Substitutions in a helical minibinder against HisH

The target is bacterial HisH, the subunit of imidazole glycerol phosphate synthase that releases ammonia from glutamine during histidine biosynthesis. The site combines strands, neighboring loops and part of a helix, and offers both aromatic and positively charged side chains.

Target sequence: MSAVTVVDTGSGNLRSVTKALAHVGGQPILSADPDVIRRAERLVVPGQGAFGAFVAAMHERGLEDALREVIAAGRPFLGICLGLQVLFDDSEEQGPVPGLGVLPGRVVRFRPRSHAYKVPHMGWNQVTRPPERADAAADPVLAGIDDGTYFYFVHSYHVAPADESSVVLWCEYETRFAAAVRKDNLFACQFHPEKSHAPGLRLLRNFVTAP

The binder has 72 residues and meets the site with two helices.

Starting binder sequence: NPVSEEELAKYLKINIPMSLFAIEFYESDIEEVESGEHGEDREEELEDLEEMLEEIQELLEFFMEKLEELEQ

The predicted pose of the binder on its target:
């Protein structure tokens, strides 16, 4: 069993995330203590709700430097929803509000032209790998997850990476947006694997067991 | 770009059953928390689960309305 530190910012689905991680053979350790987070062998950063409130909660707990240290140390990192968005330079949600600035780009609102596409984007939707990556290398977190797999989304804002080479999954909601990114040890997804049934559990198991 | 009726129908045919499955999942989880022995966070756990269940129920109602509109 692999120890996995789950960052507690006080928001969202912490029970669902820890239950899912335990179910797939992880040993989740929920913590808001920067020193515990700094020592994490594997780190999960969940988040739901407003971007600004999430960042404020991180600041109040003194977590920013600990997160940057884990990333710089090359330890496995999984961001979920706001845990993806916070990696970027800023968000326009009630903003602009600065993120961690680990990945270049911004978080922007969906602006659909058709009334058939409501905001927030809510429901199960398909993801696909960039064509140039589907044949060359499989991300170990995505092992056994085929193009066209459905994951659960609930968000009004999405990341717009300045460097699209980091995108490992795309999703279409009228237009294309980044559903997941990878840069070295960082994997992060906009969807909620803890709410996505069997494919979500497979992603989490892959994360817990990957080198 | 307008969504074709075919694309919307495909989307709904996936999302309706998945919503029903999720409802059953959260209803079971709530029942387990309500009937079991739980720690100091029992009320917070129930509130989180009930909020999630309500979200999915509202989403299912929305999908069912859209499907009904398509089949008229």
């Amino acid at each position: 069993m692999s120890a996995v530190t789950v960052v507690d910012t006080g928001s969202g689905n912490l029970r669902s995330v820890t239950k899912a991680l335990a179910h797939v053979g992880g040993q989740p350790i929920l913590s808001a203590d920067p020193d515990v987070i700094r020592r994490a062998e594997r780190l999960v950063v969940p988040g739901q709700g407003a971007f600004g409130a999430f960042v404020a909660a991180m600041h109040e707990r003194g977590l920013e430097d600990a997160l940057r240290e884990v990333i710089a140390a090359g330890r496995p990192f999984l961001g979920i929803c706001l845990g993806l968005q916070v990696l970027f330079d800023d968000s326009e949600e009630q903003g602009p509000v600065p993120g961690l600035g680990v990945l270049p780009g911004r978080v922007v609102r969906f602006r659909p032209r058709s009334h058939a596409y409501k905001v927030p984007h809510m429901g199960w939707n398909q993801v696909t790998r960039p064509p140039e990556r589907a044949d060359a290398a499989a991300d170990p977190v995505l092992a056994g997850i085929d193009d066209g797999t459905y994951f659960y989304f609930v968000h009004s804002y999405h990341v717009a990476p300045a460097d699209e080479s980091s995108v490992v999954l795309w999703c279409e909601y009228e237009t294309r947006f980044a559903a997941a990114v990878r840069k070295d040890n960082l994997f992060a997804c906009q969807f909620h694997p803890e709410k996505s049934h069997a494919p979500g559990l497979r992603l989490l198991r892959n994360f817990v067991t990957a080198p | 770009n307008p969504v074709s009726e075919e694309e919307l129908a495909k989307y709904l045919k996936i999302n309706i059953p998945m919503s029903l499955f999720a409802i059953e999942f959260y209803e079971s989880d709530i029942e387990e928390v309500e009937s079991g022995e739980h720690g100091e966070d029992r009320e917070e756990e129930l509130e989180d689960l009930e909020e999630m269940l309500e979200e999915i129920q509202e989403l299912l109602e929305f999908f069912m309305e859209k499907l009904e509109e398509l089949e008229q």

At the start, helix 1 lies along target Y117, W124, Y150 and H197, while helix 2 reaches target R15, K118, M122, Y152 and K195. Every complex here is a computed model, so the binding outcomes are predictions rather than measurements.

Each step makes one or more substitutions in the parent, the best design so far, and is compared with it. Residues belong to the binder unless they are identified as the target's.

The first step, K66→M in helix 2, is predicted to improve binding. The lysine has no stable contact with the target, whereas methionine rests against target K118. A likely explanation is that methionine removes a positive charge near another positive charge and supplies a flexible, nonpolar partner for the hydrocarbon stem of the target lysine. M66 is carried forward.

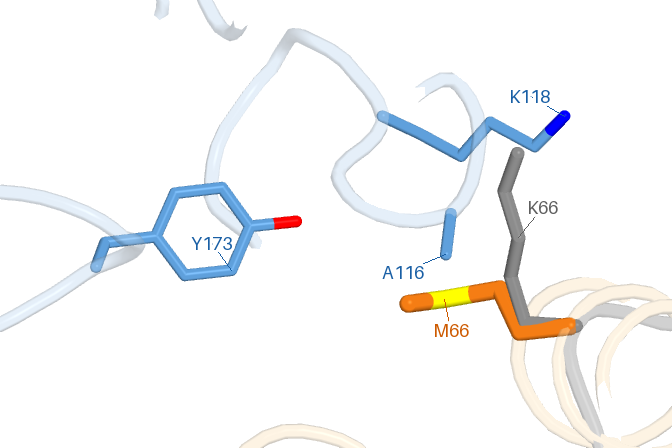
K66→M near target A116, K118 and Y173, with the old binder laid onto the new pose, the old side chain in gray, the new one in orange and target residues in blue. Throughout, dashed lines are the polar contacts of just the one model drawn; only those that persist from model to model count as bonds in the text.

With E45→W, also in helix 2, predicted binding is reduced. The glutamate forms a salt bridge with target K19, which a bulky, neutral tryptophan cannot make. The variant cannot be placed reliably on the target, so the lost charge pair is only a plausible cause. The parent keeps E45.

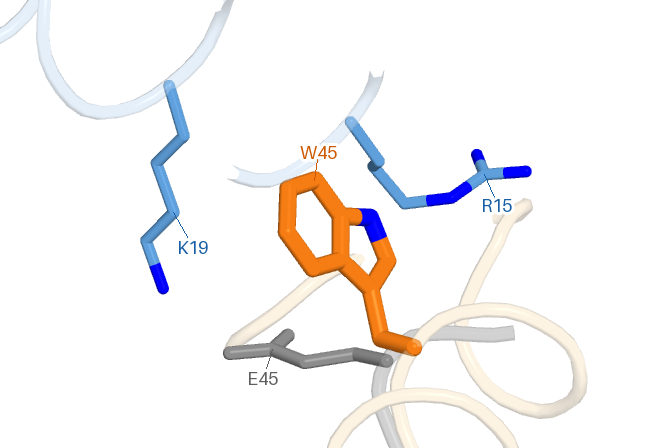
E45→W, shown with target R15 and K19.

The next step combines A22→S/E44→D/F62→Y, and predicted binding is improved. In helix 1, serine keeps the alanine's packing against target W124 and adds a hydrogen bond to target H197. In helix 2, the shorter aspartate preserves the salt bridge to target R15 but gives up packing against it. Tyrosine retains the phenylalanine's contact with target K118 and also reaches target M122. The new hydrogen bond and broader aromatic contact may both help, but their effects cannot be separated. All three substitutions enter the parent.

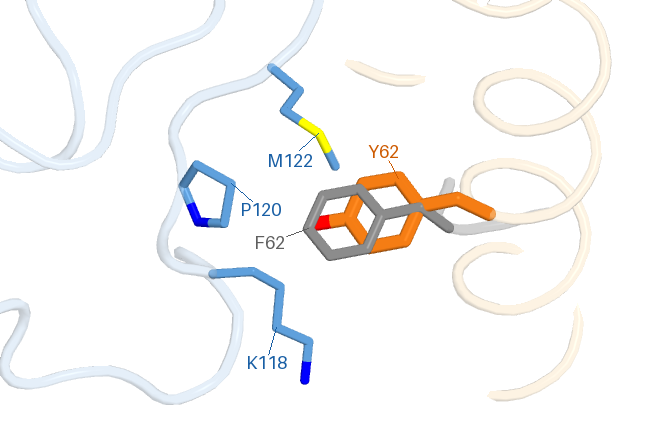
F62→Y beside target K118, P120 and M122.

S22→Y leaves predicted binding essentially unchanged. Tyrosine loses the serine's hydrogen bond to target H197 but lies against both that histidine and target W124. Aromatic packing may make up for the missing polar interaction. With no clear gain, S22 stays.

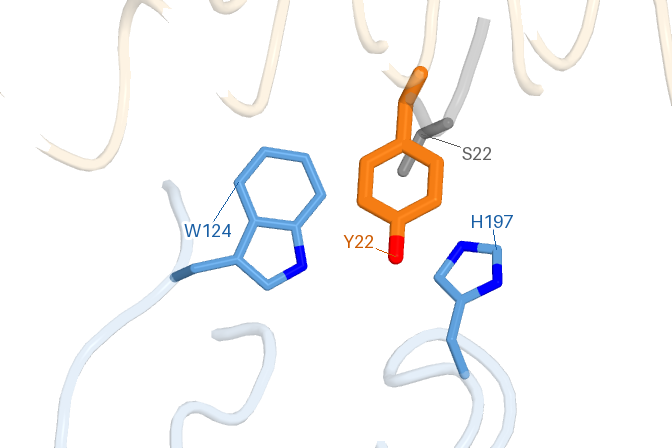
S22→Y with target W124 and H197.

E6→A/I14→L/E55→R is predicted to impair binding severely. In helix 1, position 6 has no lasting target contact in either form, and position 14 touches target Y150 as either isoleucine or leucine. In helix 2, E55 has a hydrogen bond to target Y152 and a salt bridge to target K195, and arginine loses both, resting against target M122 instead. Reversing the charge next to a lysine is the most likely cause, although this step does not isolate it. None of the three is kept.

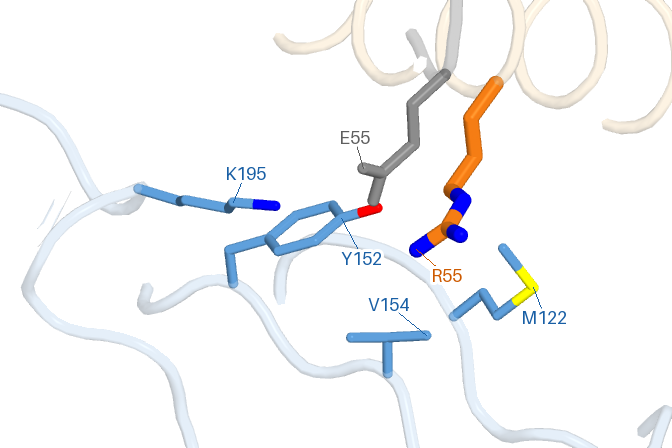
E55→R among target M122, Y152, V154 and K195.

After E7→Q, near the start of helix 1, predicted binding is reduced. Glutamine is about the size of glutamate but has no charge. Both form a hydrogen bond to target Y117, so the contacts do not explain the decline. E7 remains.

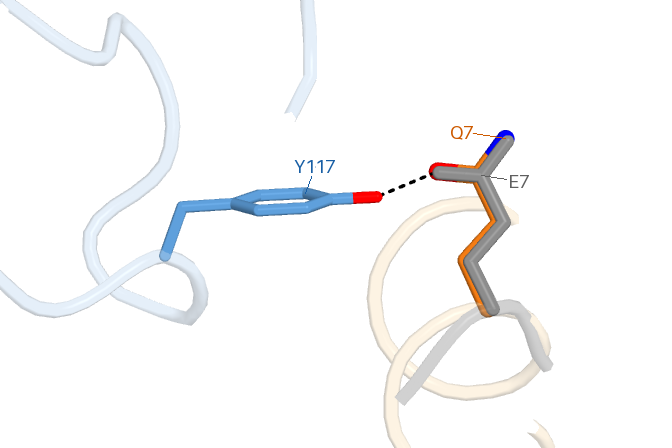
E7→Q next to target Y117.

E55→N is predicted to impair binding. Asparagine loses the links to target Y152 and K195 and finds no stable replacement. It is both shorter than glutamate and neutral, so either reach or charge could account for the loss. The parent stands.

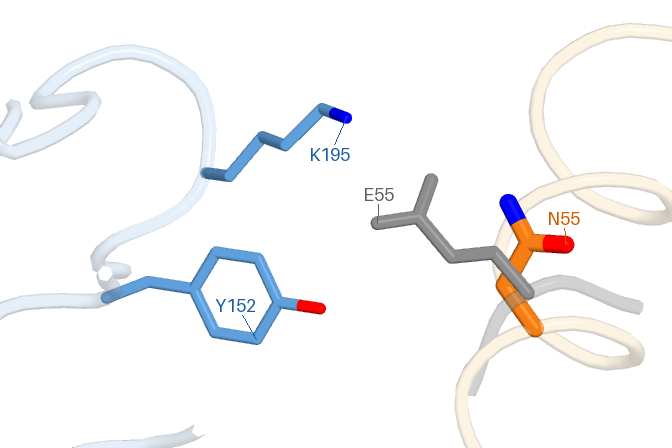
E55→N with target Y152 and K195.

With E55→Q, predicted binding is again reduced. Glutamine has the reach of glutamate, yet it only grazes target K195 and makes no hydrogen bond to target Y152. Read alongside the asparagine and arginine variants, this suggests that length is not enough and that the negative charge matters. E55 is retained.

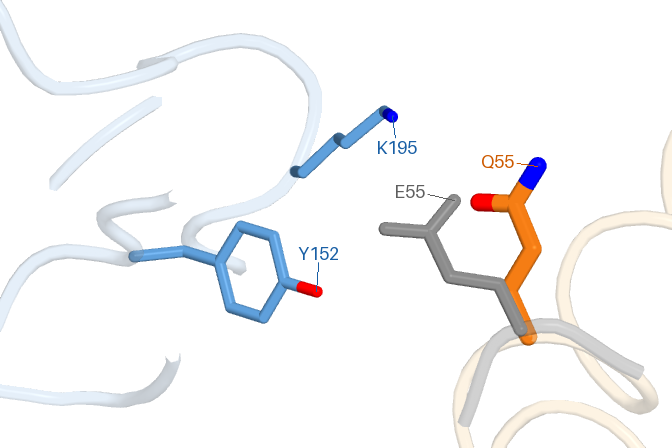
E55→Q with target Y152 and K195.

I56→L, in helix 2, reduces predicted binding. Isoleucine sits against the ring of target Y152, while leucine makes only a glancing contact. The two are equal in size but branch at different carbons, so shape probably matters here in addition to hydrophobicity. The parent keeps isoleucine.

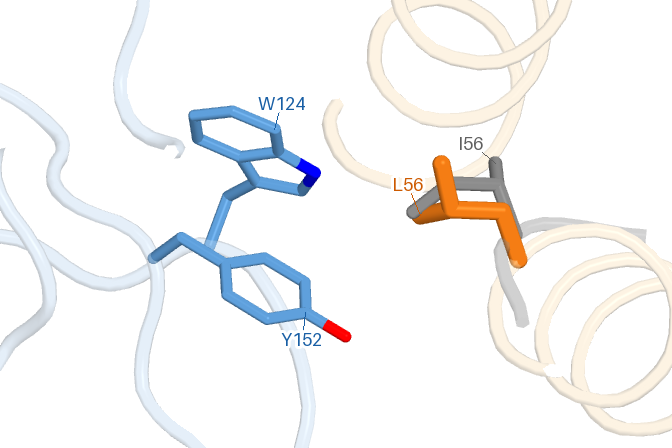
I56→L near target W124 and Y152.

Y11→F, in helix 1, is predicted to improve binding. Tyrosine forms a hydrogen bond to the backbone of target M122 and packs against target N125, whereas phenylalanine only brushes target M122 and W124 in this model. These contacts do not account for the gain. One possibility is that stripping water from the hydroxyl costs more than its hydrogen bond returns. F11 joins the parent.

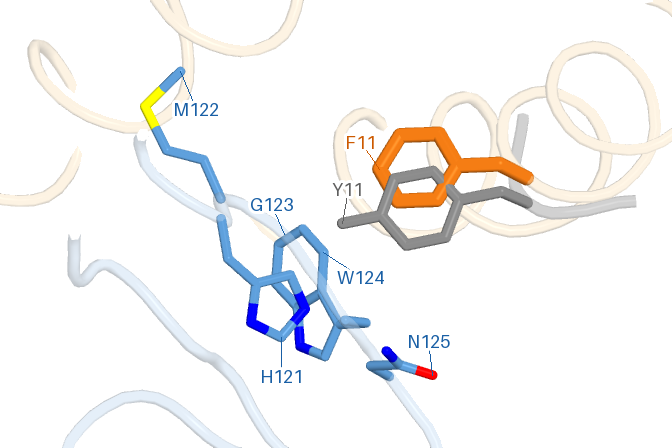
Y11→F alongside target H121, M122, G123, W124 and N125.

With E27→K, predicted binding is about the same. Neither side chain at this helix 1 position holds a contact with the target, which is probably why even a charge reversal is tolerated. The parent is left as it is.

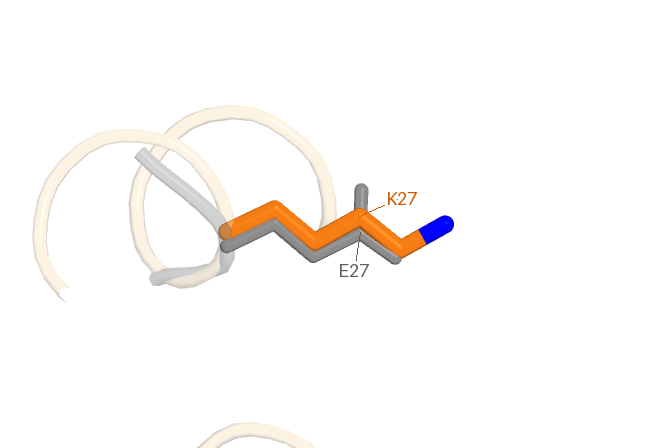
E27→K, with no target residue close enough to be drawn.

S22→L sharply reduces predicted binding. Leucine still meets target W124 but loses both the packing and the hydrogen bond to target H197. Further along the helix, S4 loses its hydrogen bond to target S114 and E7 lets go of target Y117, while other contacts form. Bulk alone is an unlikely cause, since the larger tyrosine is tolerated. The difference may be that serine and tyrosine both engage the target histidine and leucine does not. S22 is retained.

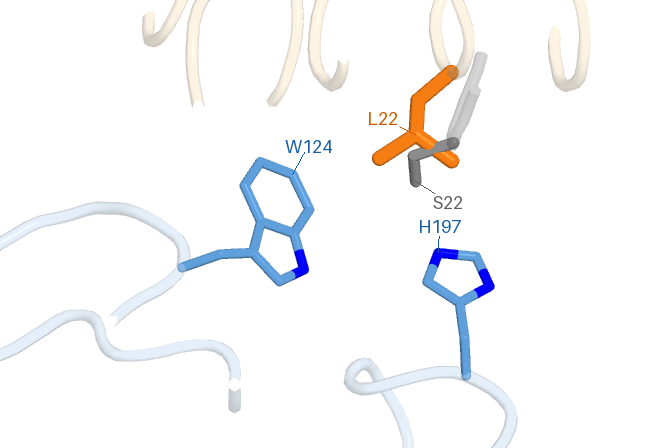
S22→L beside target W124 and H197.

For L8→Q/M18→L/S19→A, all in helix 1, predicted binding is effectively unchanged. Glutamine picks up a contact with target A116, where L8 has no steady partner in the parent. Position 18 lies against target W124 before and after, and position 19 stays at the fringe of the same residue. The added contact brings no net benefit in this combination, and the set is not adopted.

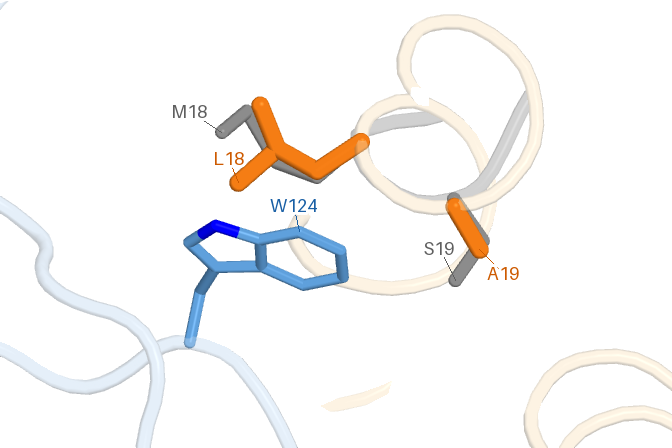
M18→L/S19→A with target W124.

D48→E, in helix 2, makes no appreciable difference to predicted binding. Aspartate rests against target R15. The longer glutamate packs against target N13 and R15, and forms hydrogen bonds to the backbone of target L14, R15 and S16 and to the side chain of target S16. Meanwhile, S4 and E7 lose their hydrogen bonds to target S114 and Y117. Gains in one region may be offset in another, so a richer set of local contacts need not mean a better design. D48 stays.

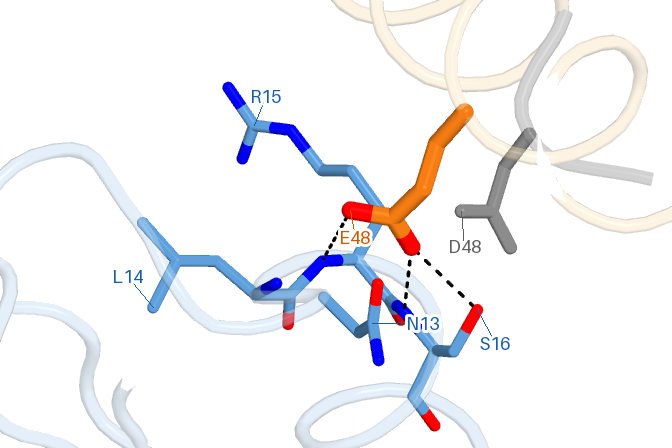
D48→E near target N13, L14, R15 and S16.

N15→F, in helix 1, is predicted to impair binding greatly. Asparagine packs against target W124 and forms a hydrogen bond to its backbone. Phenylalanine needs more room, and its side chain cannot make that bond. The variant has no reliable modeled position, so its contacts are unknown, but the result suggests that N15 helps anchor the helix to the target strand. The substitution is discarded.

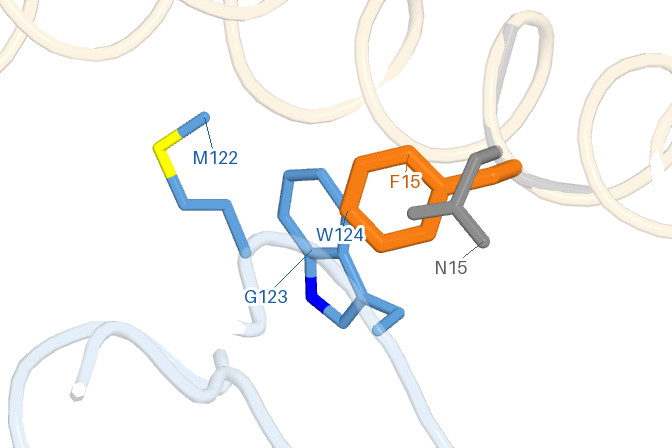
N15→F, with the variant laid onto the parent's pose near target M122, G123 and W124.

With I14→A/M18→L/E27→K, predicted binding is improved. Alanine keeps the contact with target Y150 despite its smaller size, and L18 touches both target W124 and Y150, where methionine meets only the tryptophan. Position 27 still has no stable target contact. Target Y117 also changes partners, leaving E7 to pack against L8 and form hydrogen bonds with the backbone of S4 and L8.

E27→K is neutral alone and M18→L appears in an earlier neutral set, so one reading is that trimming position 14 lets L18, a helical turn away, settle against target Y150. No variant tests I14→A alone, so the credit belongs to the combination, which becomes the parent.

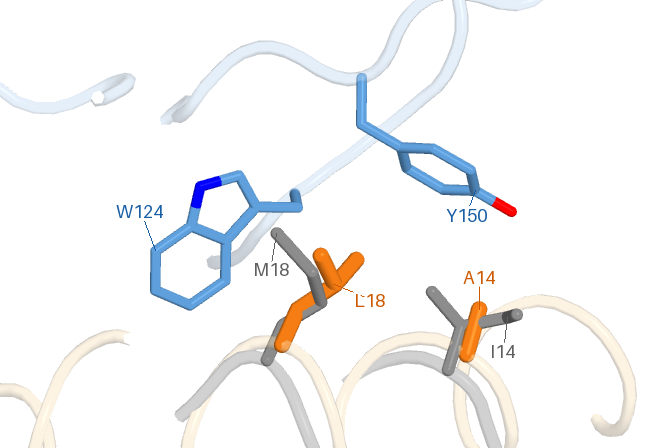
I14→A/M18→L with target W124 and Y150.

E7→M/S22→M/F25→L, all in helix 1, strongly reduces predicted binding. In the parent, E7 now only skims target Y117, S22 contacts target W124 and forms a hydrogen bond to target H197, and F25 leans on that same histidine. The variant yields no trustworthy arrangement on the target. Replacing both a hydroxyl and an aromatic ring around the histidine may be responsible, but no single substitution can be blamed. The parent stands.

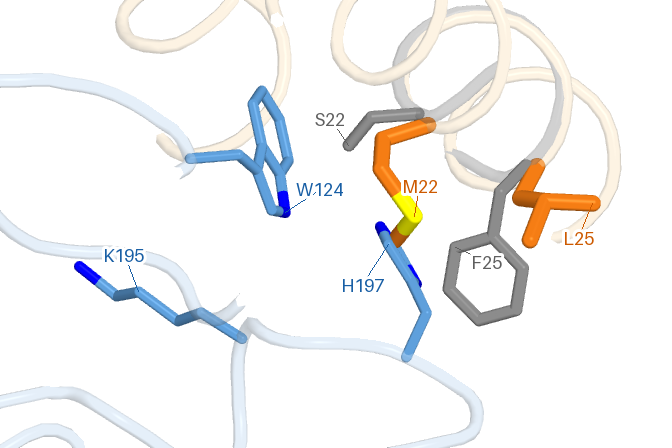
S22→M/F25→L, with the variant laid onto the parent's pose near target W124, K195 and H197.

S19→A on its own leaves predicted binding about where it is. Serine and alanine both make only marginal contact with target W124, so the hydroxyl appears to contribute little. The substitution is not carried forward.

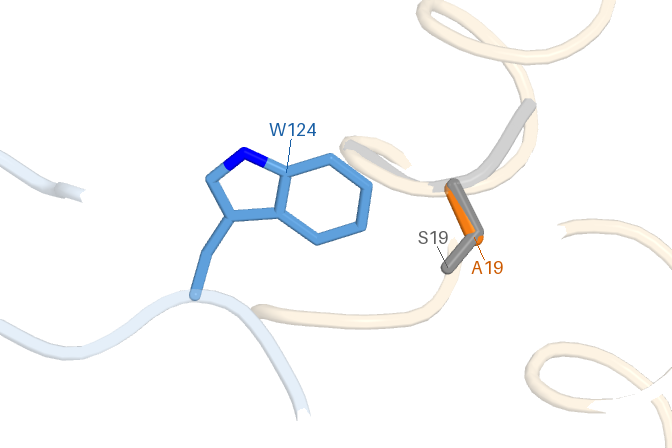
S19→A next to target W124.

The best design is therefore the parent produced by I14→A/M18→L/E27→K. Relative to the start it carries Y11→F/I14→A/M18→L/A22→S/E27→K/E44→D/F62→Y/K66→M. Its predicted binding is greatly improved, and its interface is modeled with confidence.

Final binder sequence: NPVSEEELAKFLKANIPLSLFSIEFYKSDIEEVESGEHGEDREDELEDLEEMLEEIQELLEYFMEMLEELEQ

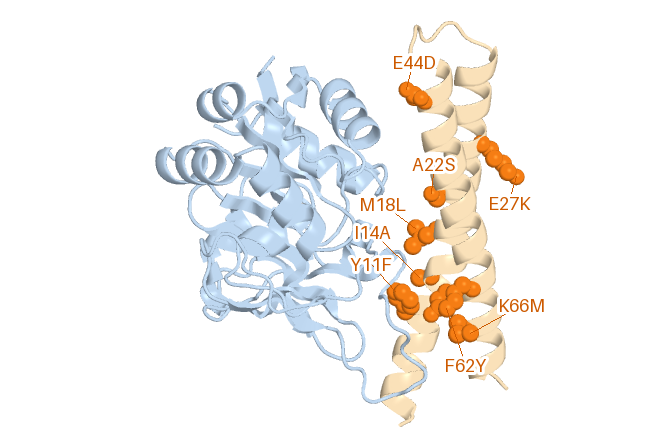
The whole final complex, with the target in pale blue, the binder in pale orange and the side chains that differ from the start as orange spheres.

Against this target, the predictions favor a first helix that combines nonpolar packing with well-placed hydrogen bonds. Position 15 suits a compact amide that bonds to the backbone of target W124. Position 11 prefers phenylalanine to tyrosine, and in the final model it lies against target H121, N125 and Y173. A small A14 and an aliphatic L18 together cover target Y150 and W124, although they are supported only as part of a combination. Position 22 suits a side chain that engages target H197, either serine or tyrosine, and the rings of F21, F25 and Y26 gather around the same histidine.

On the second helix, the predictions favor acidic residues facing the target's positive charges: E55 for target K195 and the nearby Y152, E45 for target K19, and acids at 44 and 48 for target R15. Beyond these come packing residues, with isoleucine at 56 against target W124 and Y152, then L59, Y62 and F63 around target M122, and methionine in place of lysine at 66 beside target K118.

The predictions disfavor neutral or positive replacements for E55, a large aromatic at 15 or 45, leucine at 22 or 56, and glutamine at 7. Positions 19 and 27, which have little contact with the target, tolerate the substitutions tried.